Engineer: The target is 3-hydroxymyristoyl/3-hydroxydecanoyl-(acyl carrier protein) dehydratase from an unclassified Prevotella.

Target sequence: MTYRGEDILRLIPQRAPFMMVDALEERDGNSAATTLGVERNNYFILPDGTMAESGIIEHIAQSCSALAGCQALEKQPAGPPVGIIGEVKNFVCHRRPRIGEQLHTVVTFDMTFGSVTLATGSCSVGDEPIAEVKLKIFMQ

Starting nanobody, numbered sequentially along the chain: DVQLVESGGGLVQPGGSLRLSCAASESILAFGHMAWYRQGPGEQRELVAVIFFSGIINYADSVKGRFTISRDNAKNMVYLLMSNLRPEDTAVYYCNRANQEPWGQGTQVTVSS

Modelled complex:
């Protein structure tokens, strides 16, 4: 299933100008693939035309929110959107992406114990790895 | 249809401190992020601080080092702790998730001797 444009608003609670996911392109079980175009007017763009590492982390976190949104829609309990207090672990940034590039990101919910979900995210531009991170997500 | 109610404003002397509160009618986890804005006399509303879904926090340059945003998910509260206040911090402060309607009534902060 693909969620693009305004459809992404059905999956995530974030809104402009703080949105960091353009689309959810694929979803498979506990994984999702997302995209984000790196735009000059993005909140996380540094003076040198690259996206700050904090922006990459937020993009991956919002990609997890999108995956959770998909899972919620499928279960139709129609509970409110999944809330999160993220813990960021083992972040590795190979390079910062530049204006004009498109991020392709895969997030996976690796394990869930009670209200805690462990997730892994990896971000690339084309075939070039950009960053990886592990997140701890607290569900309500 | 989440309602956000700001409180904690008041009159304070320069150098003083205040803690603003933003109470949500529903869990703030449903918002993903939350921000504080302010509007001074005759000015446009400006972003003051934002706390993102990941826990990343960012501040306007004018308040960096003096203001602290935080959240308490159990109480459905977001806070703005303001320290070392200056006359130019005088404004109505609002919380909002996306600089969009509806806005709450806000809470007035006045810094004067």
């Amino acid at each position: 299933m693909t969620y693009r444009g305004e459809d992404i608003l059905r999956l995530i609670p974030q809104r402009a100008p703080f949105m960091m996911v353009d689309a959810l392109e694929e979803r498979d079980g506990n994984s999702a693939a997302t995209t984000l175009g790196v735009e000059r007017n993005n909140y996380f763009i540094l003076p040198d035309g690259t996206m700050a590492e904090s922006g990459i982390i937020e993009h991956i976190a919002q990609s997890c929110s999108a995956l959770a949104g998909c899972q919620a829609l499928e279960k139709q309990p129609a509970g409110p959107p999944v809330g999160i207090i993220g813990e960021v672990k083992n972040f590795v940034c190979h390079r910062r992406p530049r204006i004009g590039e498109q991020l392709h990101t895969v997030v996976t919910f690796d394990m869930t114990f009670g209200s805690v979900t462990l997730a892994t995210g990896s971000c690339s531009v084309g075939d070039e790895p950009i960053a990886e991170v592990k997140l701890k997500i607290f569900m309500q | 249809d989440v309602q956000l109610v700001e409180s904690g404003g008041g009159l304070v002397q320069p150098g003083g401190s205040l803690r603003l509160s933003c109470a949500a009618s529903e869990s703030i986890l449903a918002f993903g992020h939350m921000a504080w804005y302010r509007q001074g006399p005759g000015e446009q509303r400006e972003l003051v601080a934002v706390i993102f879904f990941s826990g990343i926090i960012n501040y306007a340059d004018s308040v960096k080092g003096r203001f602290t945003i935080s959240r308490d998910n159990a109480k459905n509260m977001v806070y703005l702790l303001m320290s070392n206040l200056r006359p130019e911090d005088t404004a109505v402060y609002y919380c909002n998730r996306a600089n969009q309607e509806p806005w709450g009534q806000g809470t007035q902060v006045t810094v004067s001797s």

Analyst: None of these binders has been made or tested; all structures and binding effects are predictions.

Engineer: If we make F31->K in the binder's CDR1, do we lose affinity?

Analyst: Yes, predicted affinity falls. F31 only grazes the target's P13 and Q14, and lysine instead brushes V82 and G83. The binder's R97 gains a hydrogen bond to the backbone of target P13, but its L29 leaves target I84. Losing that hydrophobic contact may be the cost. The starting design remains the template.

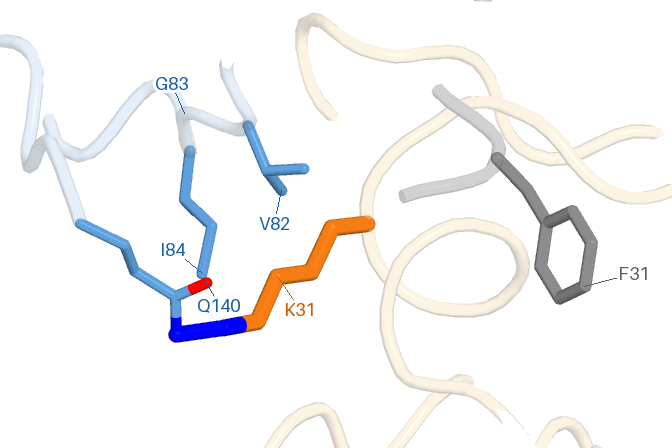
F31->K near target V82, G83 and I84, with the old binder laid onto the new pose, the old side chain gray, the new one orange and target residues blue. Throughout, dashed lines are the polar contacts of just the one model drawn; the text goes by what most predictions agree on, which may be fewer bonds.

Engineer: Are A30->S in CDR1 and I57->L in CDR2 likely to hurt the interaction?

Analyst: No, it is predicted to stay about the same, so neither is kept. Binder position 30 only skims the target around P13 and P81, and position 57 has no lasting contact either way. The binder's I56 gains target F44 while its L29 loses I84, perhaps an even trade.

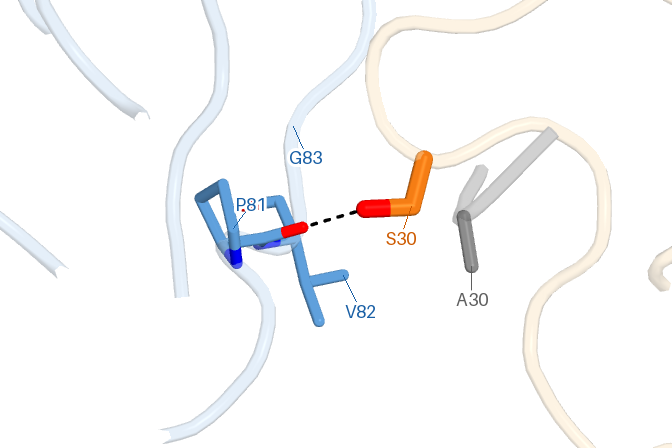
A30->S beside target P81, V82 and G83.

Engineer: Does a variant with L29->D, F31->W and A98->I lose or gain affinity relative to the template?

Analyst: It is predicted to lose a great deal, and cannot be placed reliably on the target. In the template, binder L29 lies against target I84, and A98 in CDR3 against R15. A charge beside isoleucine or the added bulk could be responsible, but the three mutations cannot be separated.

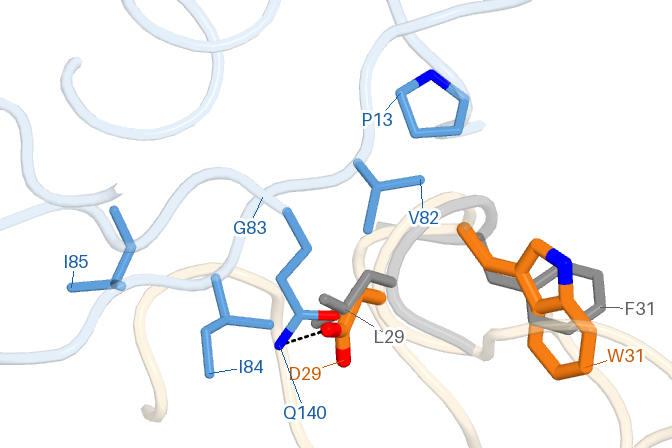
F31->W and L29->D with target P13, V82, G83, I84 and I85.

Engineer: In CDR2, are F53->W, S54->D and I56->Y expected to enhance or reduce affinity?

Analyst: They are expected to reduce it sharply, and the binding geometry becomes uncertain. Binder F53 contacts target A61 and I84, and binder I56 meets target S54. The binder's own S54 hydrogen-bonds to E58 on a target helix, so aspartate there would put two negative charges together. That is a plausible cause, though the larger rings may also crowd the site.

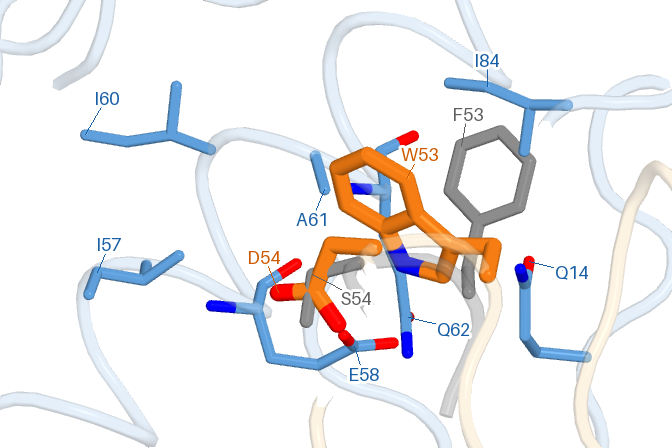
F53->W and S54->D, laid onto the earlier pose, near target E58, A61 and I84.

Engineer: Is G32->Y in CDR1 a gain-of-affinity mutation?

Analyst: No, it reduces predicted affinity and leaves no dependable pose. The glycine sits at the fringe of target P13 and Q14. Tyrosine may not fit there, or the binder loop may need glycine's backbone freedom.

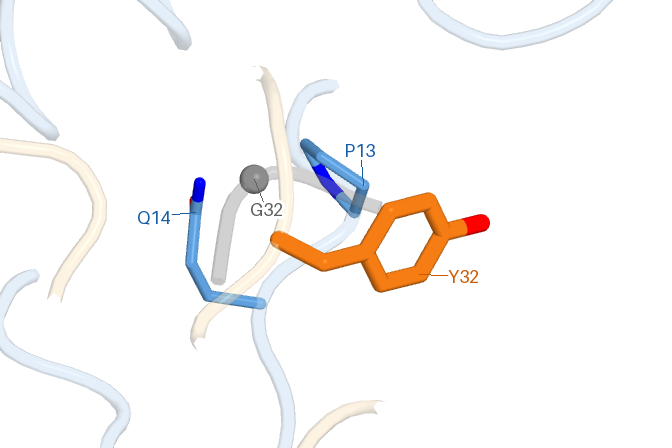
G32->Y beside target P13 and Q14.

Engineer: If we make N58->D in CDR2, do we lose affinity?

Analyst: No, we are predicted to gain it, and this variant becomes the template. Both asparagine and aspartate rest against the target's loop residue Y43 and hydrogen-bond to it, so the contacts alone do not explain the gain. A carboxylate may be a better acceptor for the tyrosine hydroxyl.

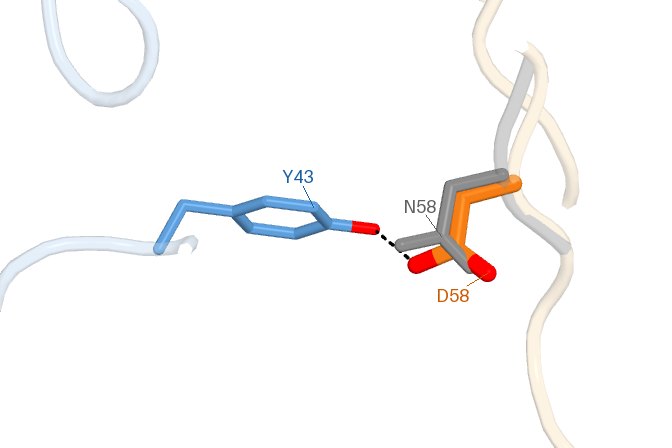
N58->D next to target Y43.

Engineer: Are A30->N and F53->L likely to weaken binding?

Analyst: No, predicted binding is about level. At binder position 53, leucine keeps target A61, I84 and I85, adds Q62, and swaps a backbone hydrogen bond to E58 for one with the backbone of G86, in a strand. Binder L29 and R71 also reach I85, while position 30 gives up its close contact with V82. The new contacts bring no net benefit, so the template stands.

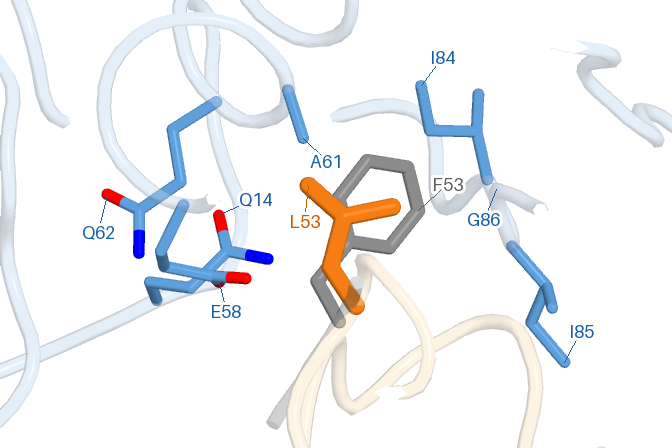
F53->L among target E58, A61, Q62, I84, I85 and G86.

Engineer: Does F31->T lose or gain affinity?

Analyst: It loses predicted affinity. In the current template, binder F31 is nestled among target P13, S65, A68, P81, V82, G83 and M139, with a backbone hydrogen bond to Q14. Threonine only brushes P13 and Q14, and binder Q100 loses target R15. A short polar side chain may be a poor substitute for the ring in this arrangement.

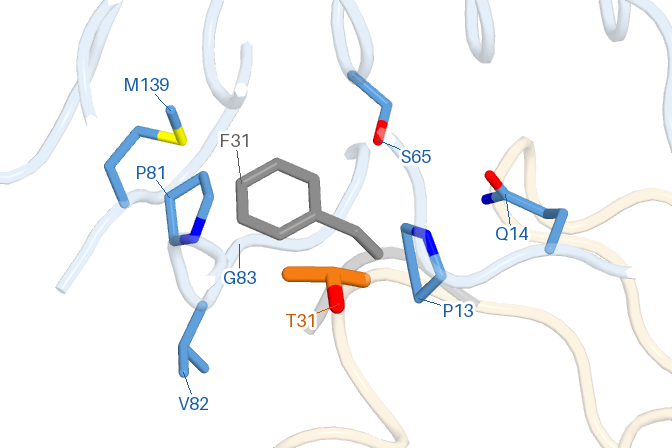
F31->T with target P13, Q14, S65, V82 and M139.

Engineer: Are F31->M, V50->I and F53->L together expected to enhance or reduce affinity?

Analyst: They are expected to enhance it, and all three enter the template. In CDR2, I50 settles against target F18, which valine only grazed. Binder L53 again contacts A61, Q62 and I84 and pairs with the G86 backbone, while framework residue R71 meets target I85. M31 holds no persistent contact, so filling the old F31 site is apparently optional. No single mutation can take the credit.

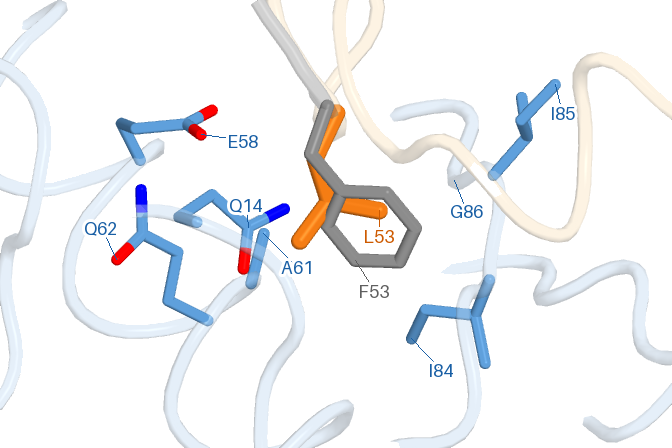
F53->L with target A61, Q62, I84 and G86.

Engineer: Is the combination of A30->N, H33->S and Q100->E a gain in affinity?

Analyst: No, predicted affinity drops steeply. In CDR1, position 30 stays peripheral, and serine at 33 loosens histidine's contacts with target Q14 and F18. In CDR3, glutamate at 100 scarcely reaches target R15 despite the opposite charge, whereas glutamine lay against it. Binder A98 also loses F18. The hold on this target loop seems to slacken, but which mutation is responsible is unclear.

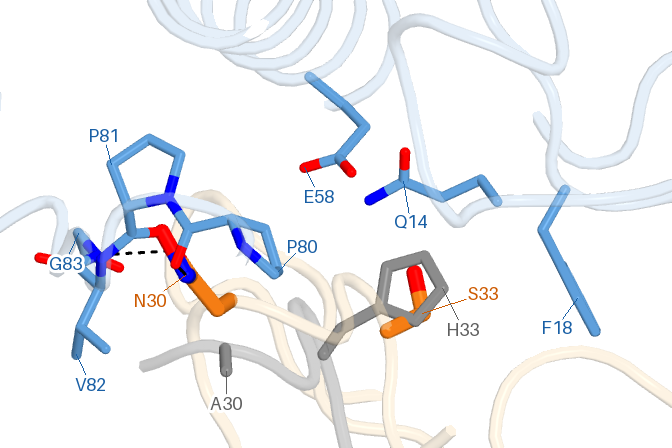
A30->N and H33->S with target Q14, F18, V82 and G83.

Engineer: If we make A30->N, H33->S and L53->G, do we lose affinity?

Analyst: Yes, the predicted loss is large, and the binder shifts on the target. Glycine at 53 gives up target A61, Q62 and I84 and the bond to G86. Binder S33 and G53 merely skim E58, and N30 has no stable partner. Removing a hydrophobic anchor is a likely contributor, although it is not isolated here.

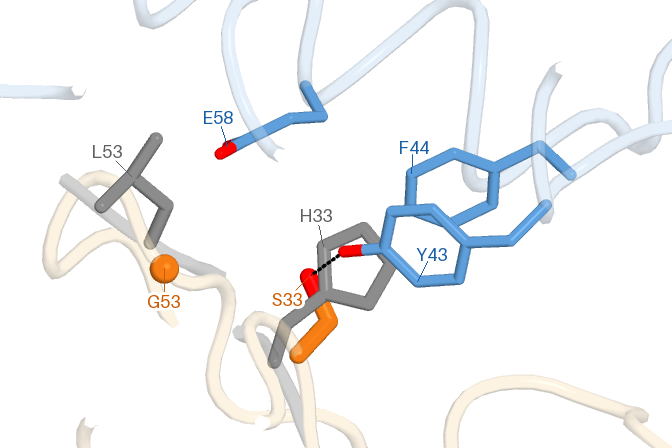
L53->G and H33->S, with the old binder laid onto the new pose, near target Y43, F44 and E58.

Engineer: Is L53->I alone likely to hurt the interaction?

Analyst: No, the prediction is about the same, and leucine stays. Isoleucine preserves the contacts with target A61, Q62 and I84 and the backbone bond to G86, while binder S54 picks up target I57. The site seems to accept either branched hydrophobic shape.

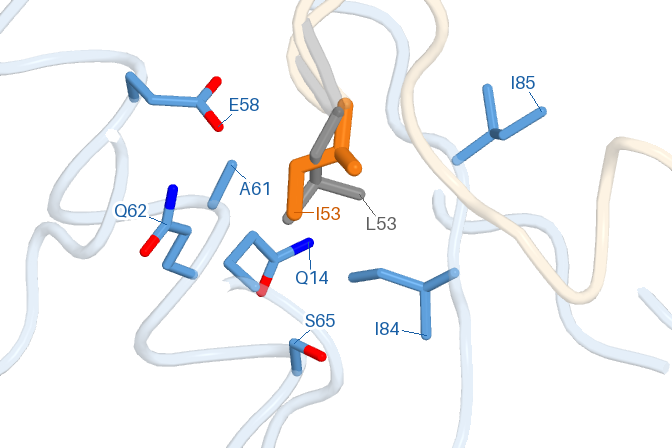
L53->I among target A61, Q62, I84 and I85.

Engineer: Does the variant with L53->S and A98->S lose or gain affinity?

Analyst: It loses heavily in the prediction and adopts a different pose. Binder S53 hydrogen-bonds to target Q14 and E58 instead of sitting among A61, Q62 and I84. Binder position 98 leaves target F18 and only brushes F44. The new polar bonds apparently cannot replace the lost hydrophobic contacts.

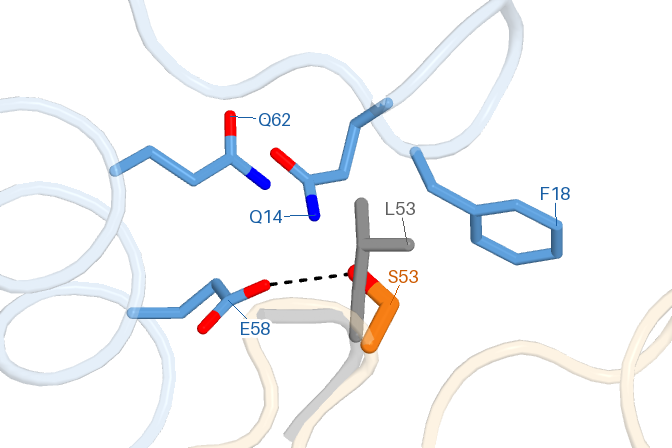
L53->S, with the old binder laid onto the new pose, near target Q14, F18, E58 and Q62.

Engineer: Are F52->L and L53->F expected to enhance or reduce affinity?

Analyst: They are expected to reduce it greatly, with no trustworthy pose. In the template, binder F52 lies among the target's aromatic F18, Y43 and F44, and against E58. Earlier templates tolerated phenylalanine at 53, so suspicion falls on losing the ring at 52, though the pair is assessed only together.

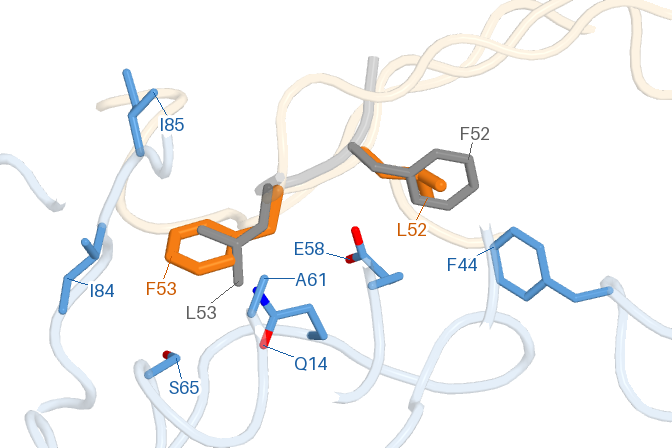
L53->F and F52->L with target F44, E58, A61 and I84.

Engineer: Do H33->S and L53->I together give a gain in affinity?

Analyst: Yes, predicted affinity improves, and both join the template. Binder I53 keeps leucine's contacts, and binder S54 again meets target I57. Serine at 33 loses target F18 and only skirts Q14 and E58, while binder N99 gains target P17. Since L53->I alone was neutral, H33->S appears to make the difference here, perhaps by leaving room for CDR3 to settle. Its earlier setbacks came with other partner mutations.

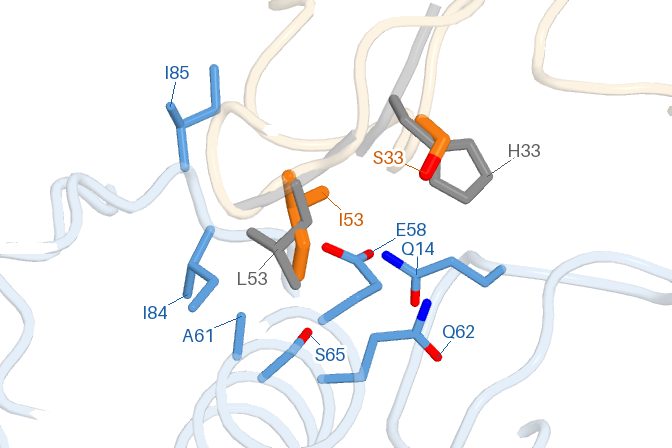
L53->I and H33->S with target Q14, E58, A61, Q62 and I84.

Engineer: If we make S27->A, I50->L and A98->L, do we lose affinity?

Analyst: Yes, predicted affinity falls a long way. Binder position 27 loses only a glancing contact with target Q140, and both leucines still touch target F18. Elsewhere, however, binder L29, L47 and I56 lose target I85, Y43 and I57, respectively. Reshaping the side chains around F18 may lever the rest of the interface out of place.

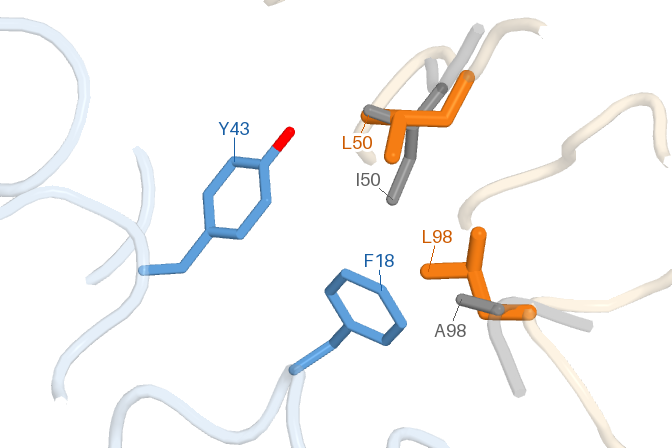
I50->L and A98->L beside target F18 and Y43.

Engineer: Are I53->N and A98->F likely to hurt the interaction?

Analyst: Yes, they are predicted to hurt it badly, and no convincing pose emerges. Asparagine puts a polar group where binder I53 met target A61, Q62 and I84, and phenylalanine adds bulk where binder A98 already touched target F18. Either could be disruptive, and neither is kept.

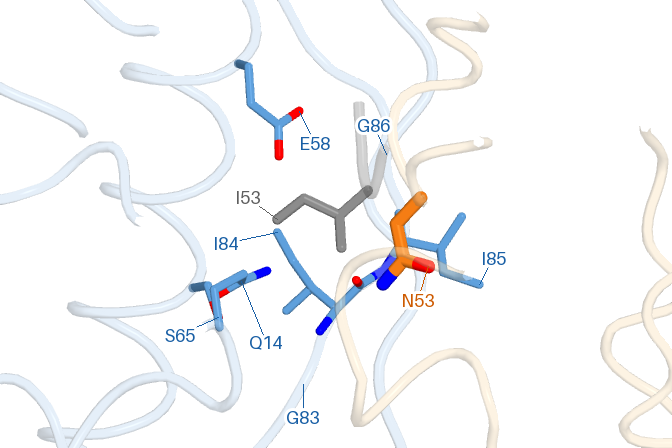
I53->N, laid onto the earlier pose, near target E58, I84, I85 and G86.

Engineer: Which design comes out best overall?

Analyst: The one carrying F31->M, H33->S, V50->I, F53->I and N58->D. It is predicted to bind far better than the start, with a confidently modelled interface.

Final sequence: DVQLVESGGGLVQPGGSLRLSCAASESILAMGSMAWYRQGPGEQRELVAIIFISGIIDYADSVKGRFTISRDNAKNMVYLLMSNLRPEDTAVYYCNRANQEPWGQGTQVTVSS

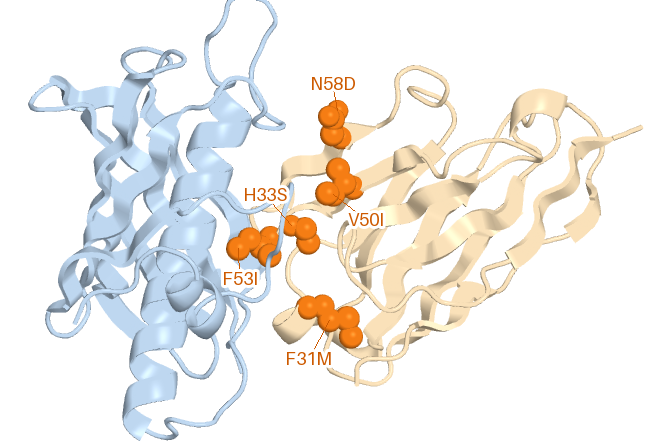
The whole final complex, with the target pale blue, the binder pale orange and the side chains that differ from the start as orange spheres.

Engineer: What does this target want from a binder?

Analyst: The predictions favor an interface centered on CDR2. Binder position 52 presents an aromatic ring to target F18, Y43 and F44, supported by isoleucine at 50 and leucine at 47. Position 53 suits isoleucine or leucine against target A61, Q62 and I84, with its backbone bonded to G86. Serine at binder 54 hydrogen-bonds to target E58, and aspartate at binder 58 is preferred over asparagine for target Y43.

Around that core, the favored design keeps binder L29 along target I84 and I85, and A98, N99 and Q100 against target F18, P17 and R15. Serine at binder 33 helps in combination with I53, but not in every setting.

The predictions disfavor lysine or threonine at binder 31 and tyrosine at 32. Other cautions come only from combined mutations: avoid glycine or polar residues at 53, losing the ring at 52, negative charge at 29, 54 or 100, and replacing the small alanine at 98.